Researcher: The site on our target, the diguanylate cyclase DosC from Clostridiaceae, mixes greasy side chains with lysines and other polar groups. How does a 65-residue minibinder cover the former without stranding the latter away from water?

The target sequence is: MKKYCKLLKEKDKEILQLKKELVVWRKQASLDQMTGTMNKIEGFKKLQCEMKRALITKENITVAFIDIDRLKEVNDRLGHCAGDQLLVDVSNILKRNVRKEDFIFRFGGDEFVVVFPNTEQFQAKKIWVRICNKIEKFNTQRNLMYSISLSAGFYEYCYNKKLTLKEFIQLADLDMYREKCQKQKEF

The starting binder is: GLTPEEQAEKFYEVFVEAFGDMLTPDEIREVLFERYTPEQRERLYKLAKEDPDKAFDLFLELYAQ

Here is the predicted structure of the unmutated complex.
Amino acid sequence: MKKYCKLLKEKDKEILQLKKELVVWRKQASLDQMTGTMNKIEGFKKLQCEMKRALITKENITVAFIDIDRLKEVNDRLGHCAGDQLLVDVSNILKRNVRKEDFIFRFGGDEFVVVFPNTEQFQAKKIWVRICNKIEKFNTQRNLMYSISLSAGFYEYCYNKKLTLKEFIQLADLDMYREKCQKQKEF
Amino acid sequence: GLTPEEQAEKFYEVFVEAFGDMLTPDEIREVLFERYTPEQRERLYKLAKEDPDKAFDLFLELYAQ
Repeated sequence: MKKYCKLLKEKDKEILQLKKELVVWRKQASLDQMTGTMNKIEGFKKLQCEMKRALITKENITVAFIDIDRLKEVNDRLGHCAGDQLLVDVSNILKRNVRKEDFIFRFGGDEFVVVFPNTEQFQAKKIWVRICNKIEKFNTQRNLMYSISLSAGFYEYCYNKKLTLKEFIQLADLDMYREKCQKQKEF
Repeated sequence: GLTPEEQAEKFYEVFVEAFGDMLTPDEIREVLFERYTPEQRERLYKLAKEDPDKAFDLFLELYAQ
């Protein structure tokens, strides 16, 4: 009787420990290992949830699609470790300079998406100006191997608009592409 | 009919066409075939042929359940 009850208590402790380990593993799988930002699919899922919530709360969402200019050049000239460090530096600047409710995920090798819930485009662009100022300050540091240059596009989702998540991302990406083309012309 | 391998390849081709602008081929293979049930994949397959954008929404609704 006591032996049987003790075994059940020991099994209950083991189950609890396994559940804790599973939560840790799921969290690690939900992050991009290099940058520590949300991974792409978790980012899409969270954006989908915010779009559904926005319909109820009647709040707009702005998305920024961000590309790191000339990352390939950094990799080619300075090696992949330098390019990886550039990605980490960009991720840290973004994470430290967005609001608590904002979130960031890595879309591709040199692309990030920032989601600004309950935010109009002009408000998101004000936050972006602050980020650009931090990048400029970062670039004035001594002994840098590289400088950071970003291209960004923005799109404001109106809560009652029929727009899929895919279309939302693609519109911000299109806006970013226009900035990238303008930079190439101004070169 | 189709063998399980032939059916999986048919589903994979449709998913790449429908989701390829958002997911890499490896992400499609890993998530859809390792995390979703056969019933969920068939549901996604049918929708992806009709409306890829709605299919991506369903993909995300089923993800992380």

Modeller: All structures and effects on binding discussed here are computed, not measured. At the start, the binder's Met22 lies against target Phe44, Phe107, Lys166 and Ile169. Binder Leu23, Phe59 and Tyr63 gather around target Ile41, while binder Phe56 and Leu60 meet target Phe44. Binder carboxylates pair with target Lys40, Lys52 and Lys166. Every swap is in the binder, and each mutant is compared with the reference, the best design so far.

Researcher: Will the target be bound less tightly after p.Lys10Ala with p.Asp53Glu?

Modeller: No, about equally tightly in the prediction, so neither is kept. Binder position 10, in helix 1, makes no lasting contact either way. In helix 4, Glu53 preserves the aspartate's salt bridge to target Lys166, hydrogen-bonds to target Thr164 and no longer sits close to the like charge of target Glu167. Either acid seems acceptable here.

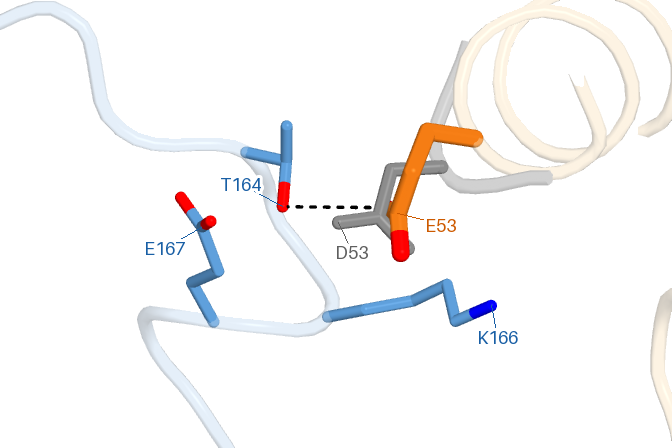
The p.Asp53Glu swap beside target Thr164, Lys166 and Glu167, with the old side chain gray, the new one orange and target residues blue. These views use one predicted model apiece and draw its polar contacts as dashes; only those that persist from model to model count as bonds in the text.

Researcher: Say we engineered p.Leu23Val and p.Phe56Leu into the binder. Gain, loss, or no real change?

Modeller: A large predicted loss, with no trustworthy placement on the target. Leu23, in a binder loop, originally touches target Ile41, and Phe56, in helix 4, rests against target Phe44. Both replacements are hydrophobic but smaller, so they may leave gaps. Their shares of the loss cannot be separated.

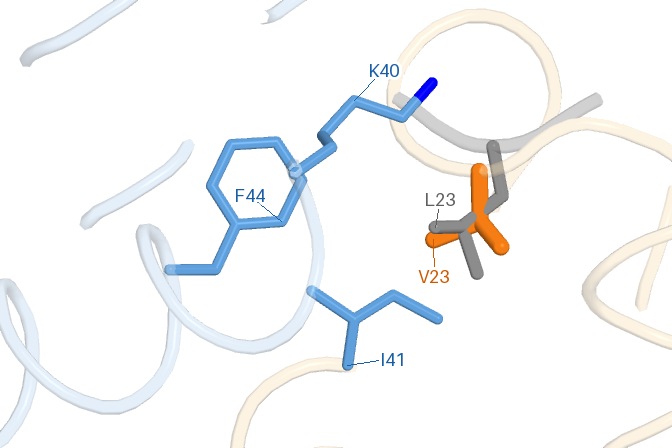
The p.Leu23Val swap with target Lys40, Ile41 and Phe44.

Researcher: Is binding diminished in the p.Asp53Lys mutant?

Modeller: Yes, it is predicted to be diminished. The binder gives up its salt bridge from this position to target Lys166, along with contact with target Thr164, and Lys53 pairs with target Glu167 instead. Binder Ala64 reaches target Lys45, but binder Tyr63 leaves target Glu42. Since both acids do better, a positive charge beside the target's Lys166 is probably unwelcome.

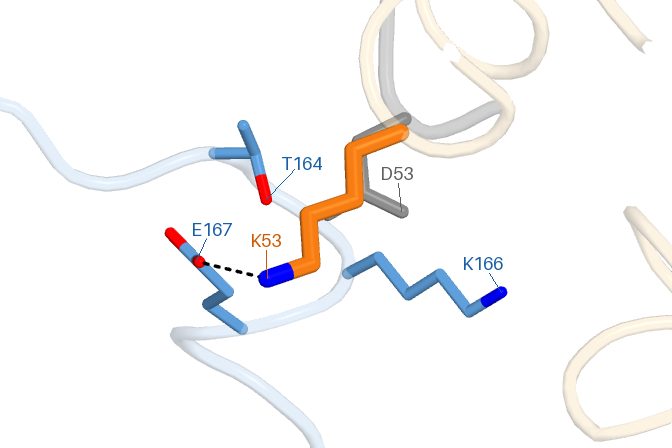
The p.Asp53Lys swap with target Thr164, Lys166 and Glu167.

Researcher: One position along, will the target be held less tightly after p.Lys54Ala?

Modeller: No, predicted binding is about the same, and the reference stands. Neither side chain at this helix 4 position engages the target steadily. Neighbouring residues on a helix point in different directions, so they can matter very differently.

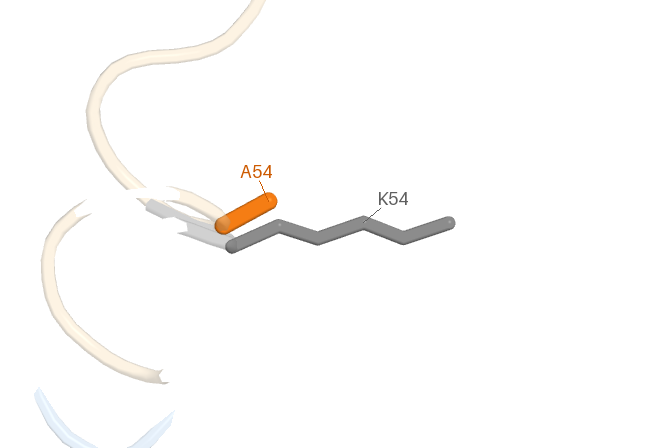
The p.Lys54Ala swap, with no target residue near enough to draw.

Researcher: Suppose we put in p.Phe59Leu and p.Leu60His. Gain, loss, or little change?

Modeller: A large computed loss, and the binder has no reliable pose. In the reference, these helix 4 residues cover much of the patch: Phe59 meets target Ile41, and Leu60 meets target Phe44 and Gln48, with a backbone hydrogen bond to target Lys45. Shrinking one and making the other polar plausibly spoils the fit, though either could be responsible.

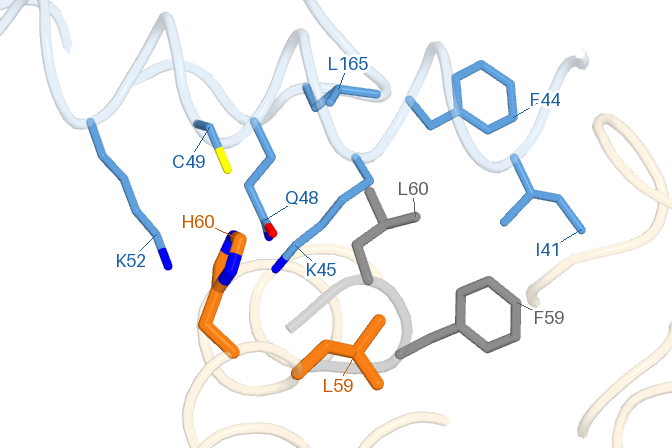
The p.Leu60His and p.Phe59Leu swaps, laid onto the earlier design's pose, near target Ile41, Phe44, Lys45 and Gln48.

Researcher: Is binding diminished with p.Leu23Tyr and p.Phe56Gln?

Modeller: Yes, severely in the prediction, again without a dependable pose. Tyrosine may crowd the space where binder Leu23 meets target Ile41, and glutamine offers target Phe44 a polar amide in place of a ring. Both mutants at these positions change them together, so we cannot tell which is more sensitive.

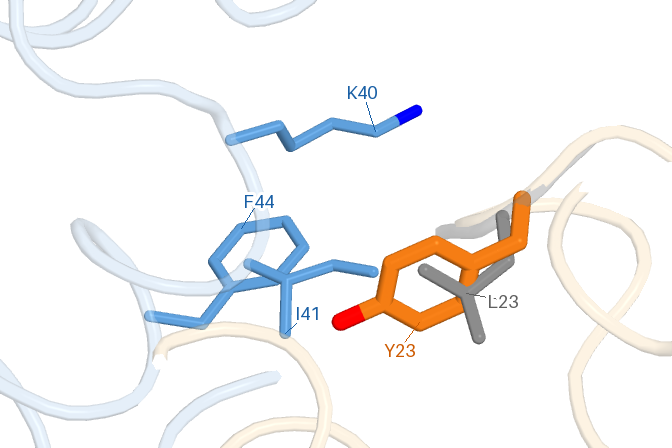
The p.Leu23Tyr swap, laid onto the earlier design's pose, with target Lys40, Ile41 and Phe44.

Researcher: Will the target be bound less tightly after p.Asp21Glu?

Modeller: No, more tightly according to the prediction, and this becomes the reference. Glu21, in binder helix 1, retains the salt bridge to target Lys166 and the hydrogen bond to target Gln170. It now also lies along that lysine, which its extra methylene probably allows. Elsewhere, binder Val31 reaches target Ile41, and binder Glu61 gains a backbone hydrogen bond with target Lys45.

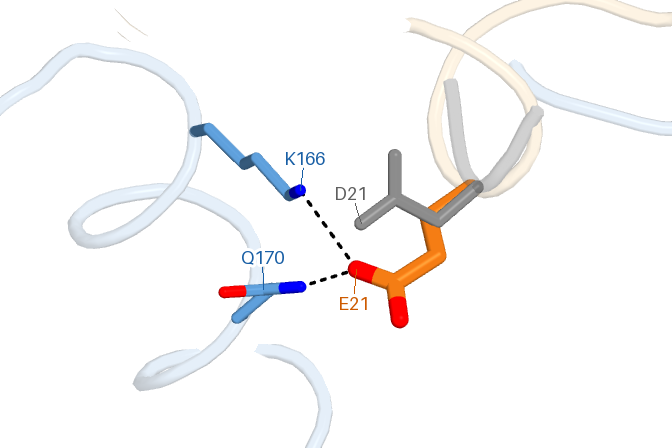
The p.Asp21Glu swap with target Lys166 and Gln170.

Researcher: Say we added p.Phe19Tyr and p.Asp26Glu. Which way does binding go?

Modeller: A predicted loss, so both are dropped. Binder Phe19, in helix 1, has no steady contact, whereas Tyr19 touches target Lys166, and binder Ala18 makes a backbone hydrogen bond to it. However, binder Glu21 loses its packing and salt bridge with that lysine, and binder Val31 leaves target Ile41. Binder position 26, in helix 2, stays out of contact. The exchange around the lysine may be a poor one.

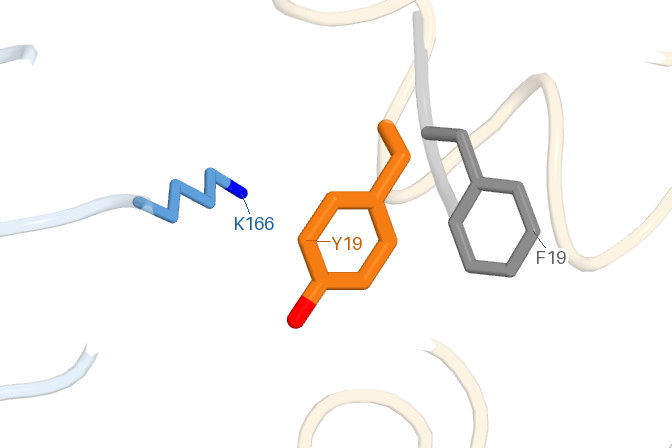
The p.Phe19Tyr swap with target Lys166.

Researcher: Is binding diminished in the p.Tyr63Phe mutant?

Modeller: Yes, modelled binding is weaker. The ring in helix 4 still meets target Ile41 but no longer target Glu42, and binder Glu61 loses its backbone bond to target Lys45. Only a hydroxyl is removed, which suggests that this position needs a polar tip where the greasy patch meets a charged neighbour.

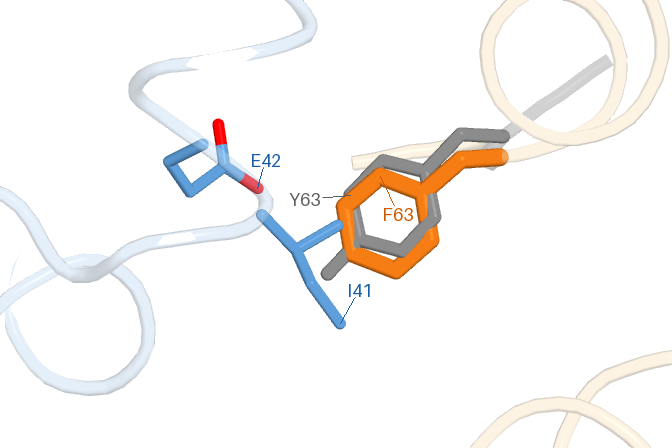
The p.Tyr63Phe swap with target Ile41 and Glu42.

Researcher: Will the target be bound less tightly after p.Phe19Tyr alone?

Modeller: Yes, less tightly in the prediction. This time Tyr19 makes no steady target contact, yet binder Glu21 again disengages from target Lys166, and binder Val31 from target Ile41. Binder Ala18 regains its bond to the lysine, apparently without compensating. In this reference, the tyrosine is enough to cause a loss.

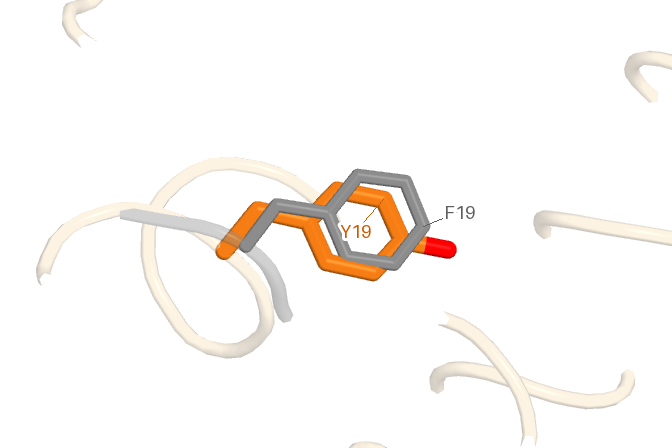
The p.Phe19Tyr swap, with no target residue in drawing range.

Researcher: Say we engineered in p.Val16Lys and p.Ala64Gly. Gain, loss, or no real change?

Modeller: No real change is predicted, and neither is carried forward. These positions, in binder helices 1 and 4, lack steady target contacts before and after. Binder Asp53 picks up target Thr164 while binder Val31 lets go of target Ile41, with little net effect.

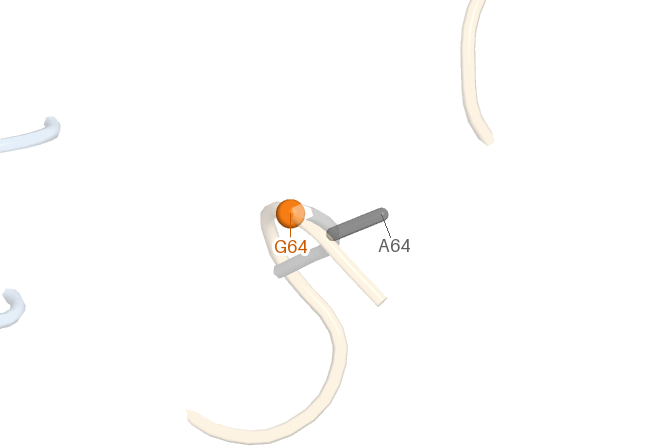
The p.Ala64Gly swap, with no target residue close enough to show.

Researcher: Is binding diminished with p.Glu21Tyr?

Modeller: No, it is essentially undiminished in the prediction, so Glu21 stays. The salt bridge to target Lys166 goes, but the ring spreads over target Phe107, Lys166, Ile169 and Gln170, and the tyrosine hydrogen-bonds to target Asp173. Binder Leu60 and Glu61 lose their backbone bonds to target Lys45. Broader packing seems roughly to offset the polar losses.

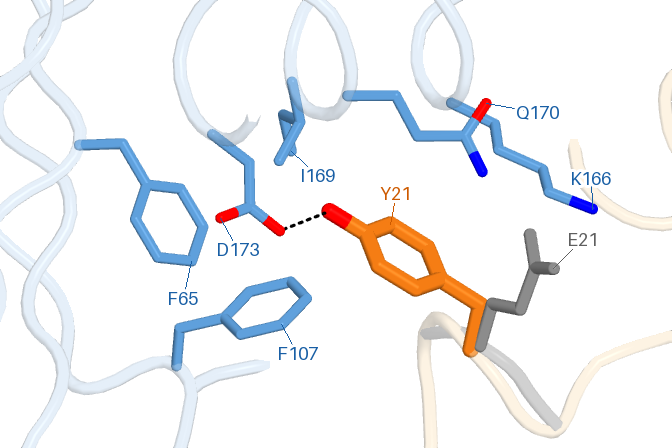
The p.Glu21Tyr swap with target Phe107, Lys166, Ile169, Gln170 and Asp173.

Researcher: Will the target be bound less tightly after p.Phe19Tyr with p.Phe33Val?

Modeller: No, more tightly in the prediction, making this the new reference. Tyr19 settles against target Lys166, and binder Ala18 forms a backbone hydrogen bond to it. Binder Phe56 reaches target Leu165 and binder Ala64 reaches target Lys45, although binder Glu21 releases target Lys166 and Gln170.

Binder position 33, in helix 2, has no steady target contact with either side chain, yet the tyrosine without this swap does worse. Perhaps the smaller valine lets the binder's helices settle differently around it. The contacts do not establish that.

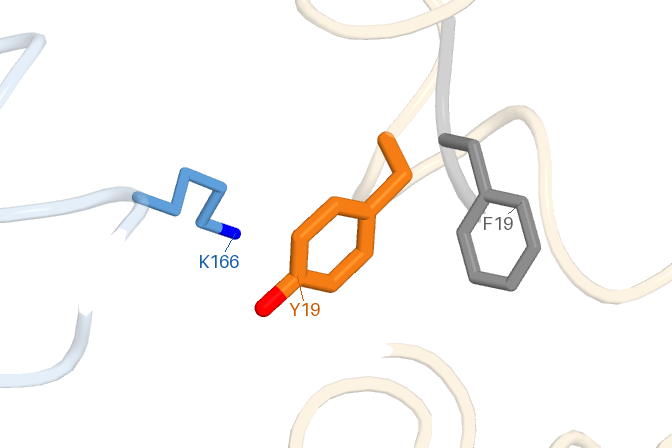
The p.Phe19Tyr swap beside target Lys166.

Researcher: Suppose we introduced p.Ala64Trp. Gain, loss, or much the same?

Modeller: Much the same predicted binding, so it is not adopted. Binder Ala64 touches target Lys45, whereas the tryptophan extends to target Trp25, Arg26 and Ala29 and hydrogen-bonds to target Glu42. Binder Leu60 also recovers its backbone bond to target Lys45. Extra contact at the rim apparently need not help.

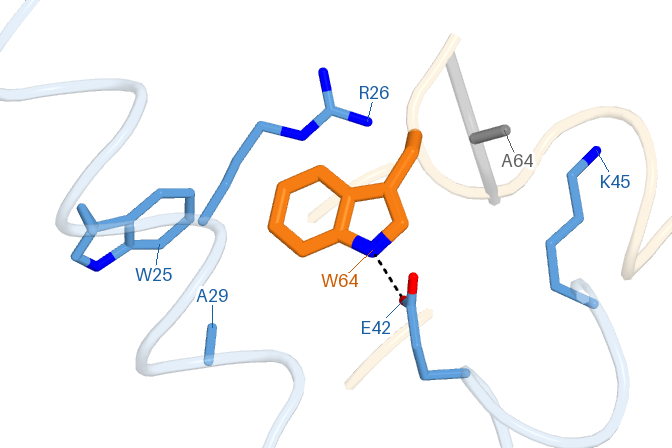
The p.Ala64Trp swap with target Trp25, Arg26, Ala29, Glu42 and Lys45.

Researcher: Is binding diminished by p.Asp26Glu alone?

Modeller: No, computed binding is about level, and the reference is unchanged. The swap preserves the charge, and neither acid holds a contact with the target.

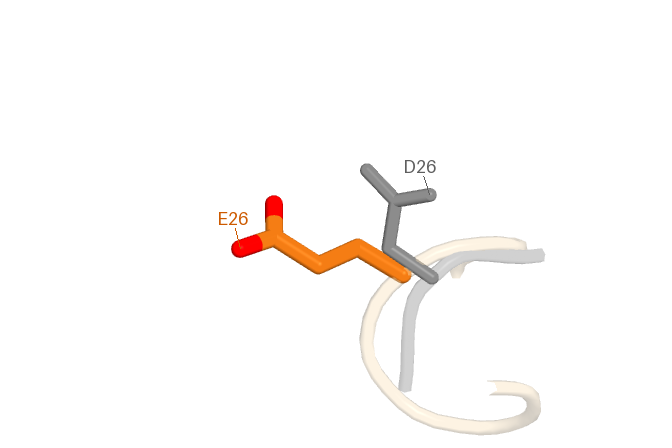
The p.Asp26Glu swap, with no target residue near enough to include.

Researcher: Will the target be held less tightly after p.Thr3Ser and p.Tyr19Phe?

Modeller: Yes, far less tightly in the prediction. Binder position 3, in a loop, stays clear of the target. Phe19 lacks the tyrosine's contact with target Lys166, and binder Ala18 loses its bond there. Binder Met22 leaves target Phe107, binder Phe56 leaves target Leu165, and binder Asp53 sits near the like-charged target Glu167. Binder Glu21 recovers its polar contacts, to no avail. I suspect that Val33 works only alongside Tyr19, though the serine's part is not isolated.

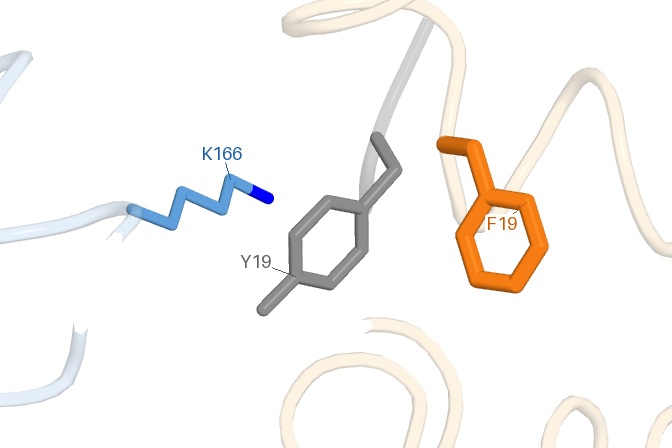
The p.Tyr19Phe swap with target Lys166.

Researcher: Say we engineered in p.Leu32Met and p.Ala64Gly. Gain, loss, or no real change?

Modeller: A predicted gain, and both join the reference. Binder position 32, in helix 2, has no steady target contact as leucine or methionine, and Gly64 only grazes target Lys45, which the alanine rested against. The contacts do not explain the improvement, and neither swap can take the credit alone.

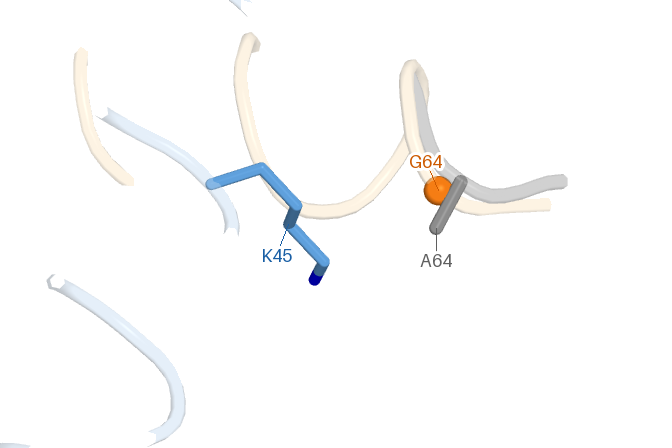
The p.Ala64Gly swap with target Lys45.

Researcher: Is binding diminished in the p.Tyr19Asp mutant?

Modeller: Yes, predicted binding is greatly diminished. An acid might seem a natural partner for target Lys166, but Asp19 hardly reaches it. The binder shifts, and its Tyr63 loses a hydrogen bond to target Glu42 and contact with target Lys45. In this background, the position probably needs the tyrosine's reach and bulk, which charge cannot replace.

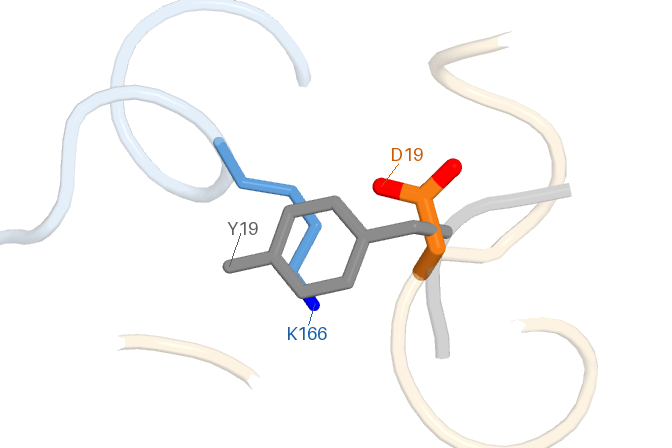
The p.Tyr19Asp swap with target Lys166.

Researcher: Which design comes out best overall?

Modeller: The one carrying p.Phe19Tyr, p.Asp21Glu, p.Leu32Met, p.Phe33Val and p.Ala64Gly. Its predicted binding is far better than the starting binder's, and its interface is modelled with confidence.

Its sequence is: GLTPEEQAEKFYEVFVEAYGEMLTPDEIREVMVERYTPEQRERLYKLAKEDPDKAFDLFLELYGQ

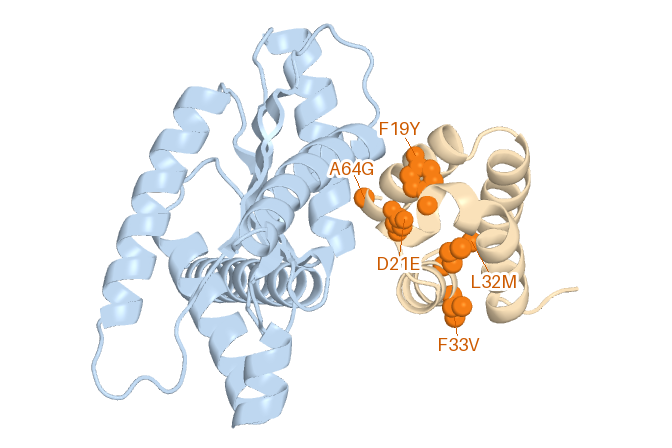
The whole final complex, with the target pale blue, the binder pale orange and side chains that differ from the start as orange spheres.

Researcher: So what does this target want from a binder?

Modeller: The predictions favor close hydrophobic cover of target Ile41 and Phe44, supplied by binder Met22, Leu23, Val31, Phe56, Phe59 and Leu60, with Met22 extending to target Phe107 and Ile169. At the edge, they favor binder Tyr63, whose hydroxyl can serve target Glu42. Binder Glu27 and Glu61 pair with target Lys40 and Lys52, though neither is varied here.

Near target Lys166, they favor binder Tyr19, but only in the company of Val33. Glutamate beats aspartate at binder position 21 in the earlier background, although its contacts are absent from the final interface.

They argue against shrinking or adding polarity to the binder pairs Leu23 with Phe56 and Phe59 with Leu60, against lysine at binder position 53, against aspartate at 19 and against removing the hydroxyl at 63. Bulk at binder position 64 brings no predicted benefit.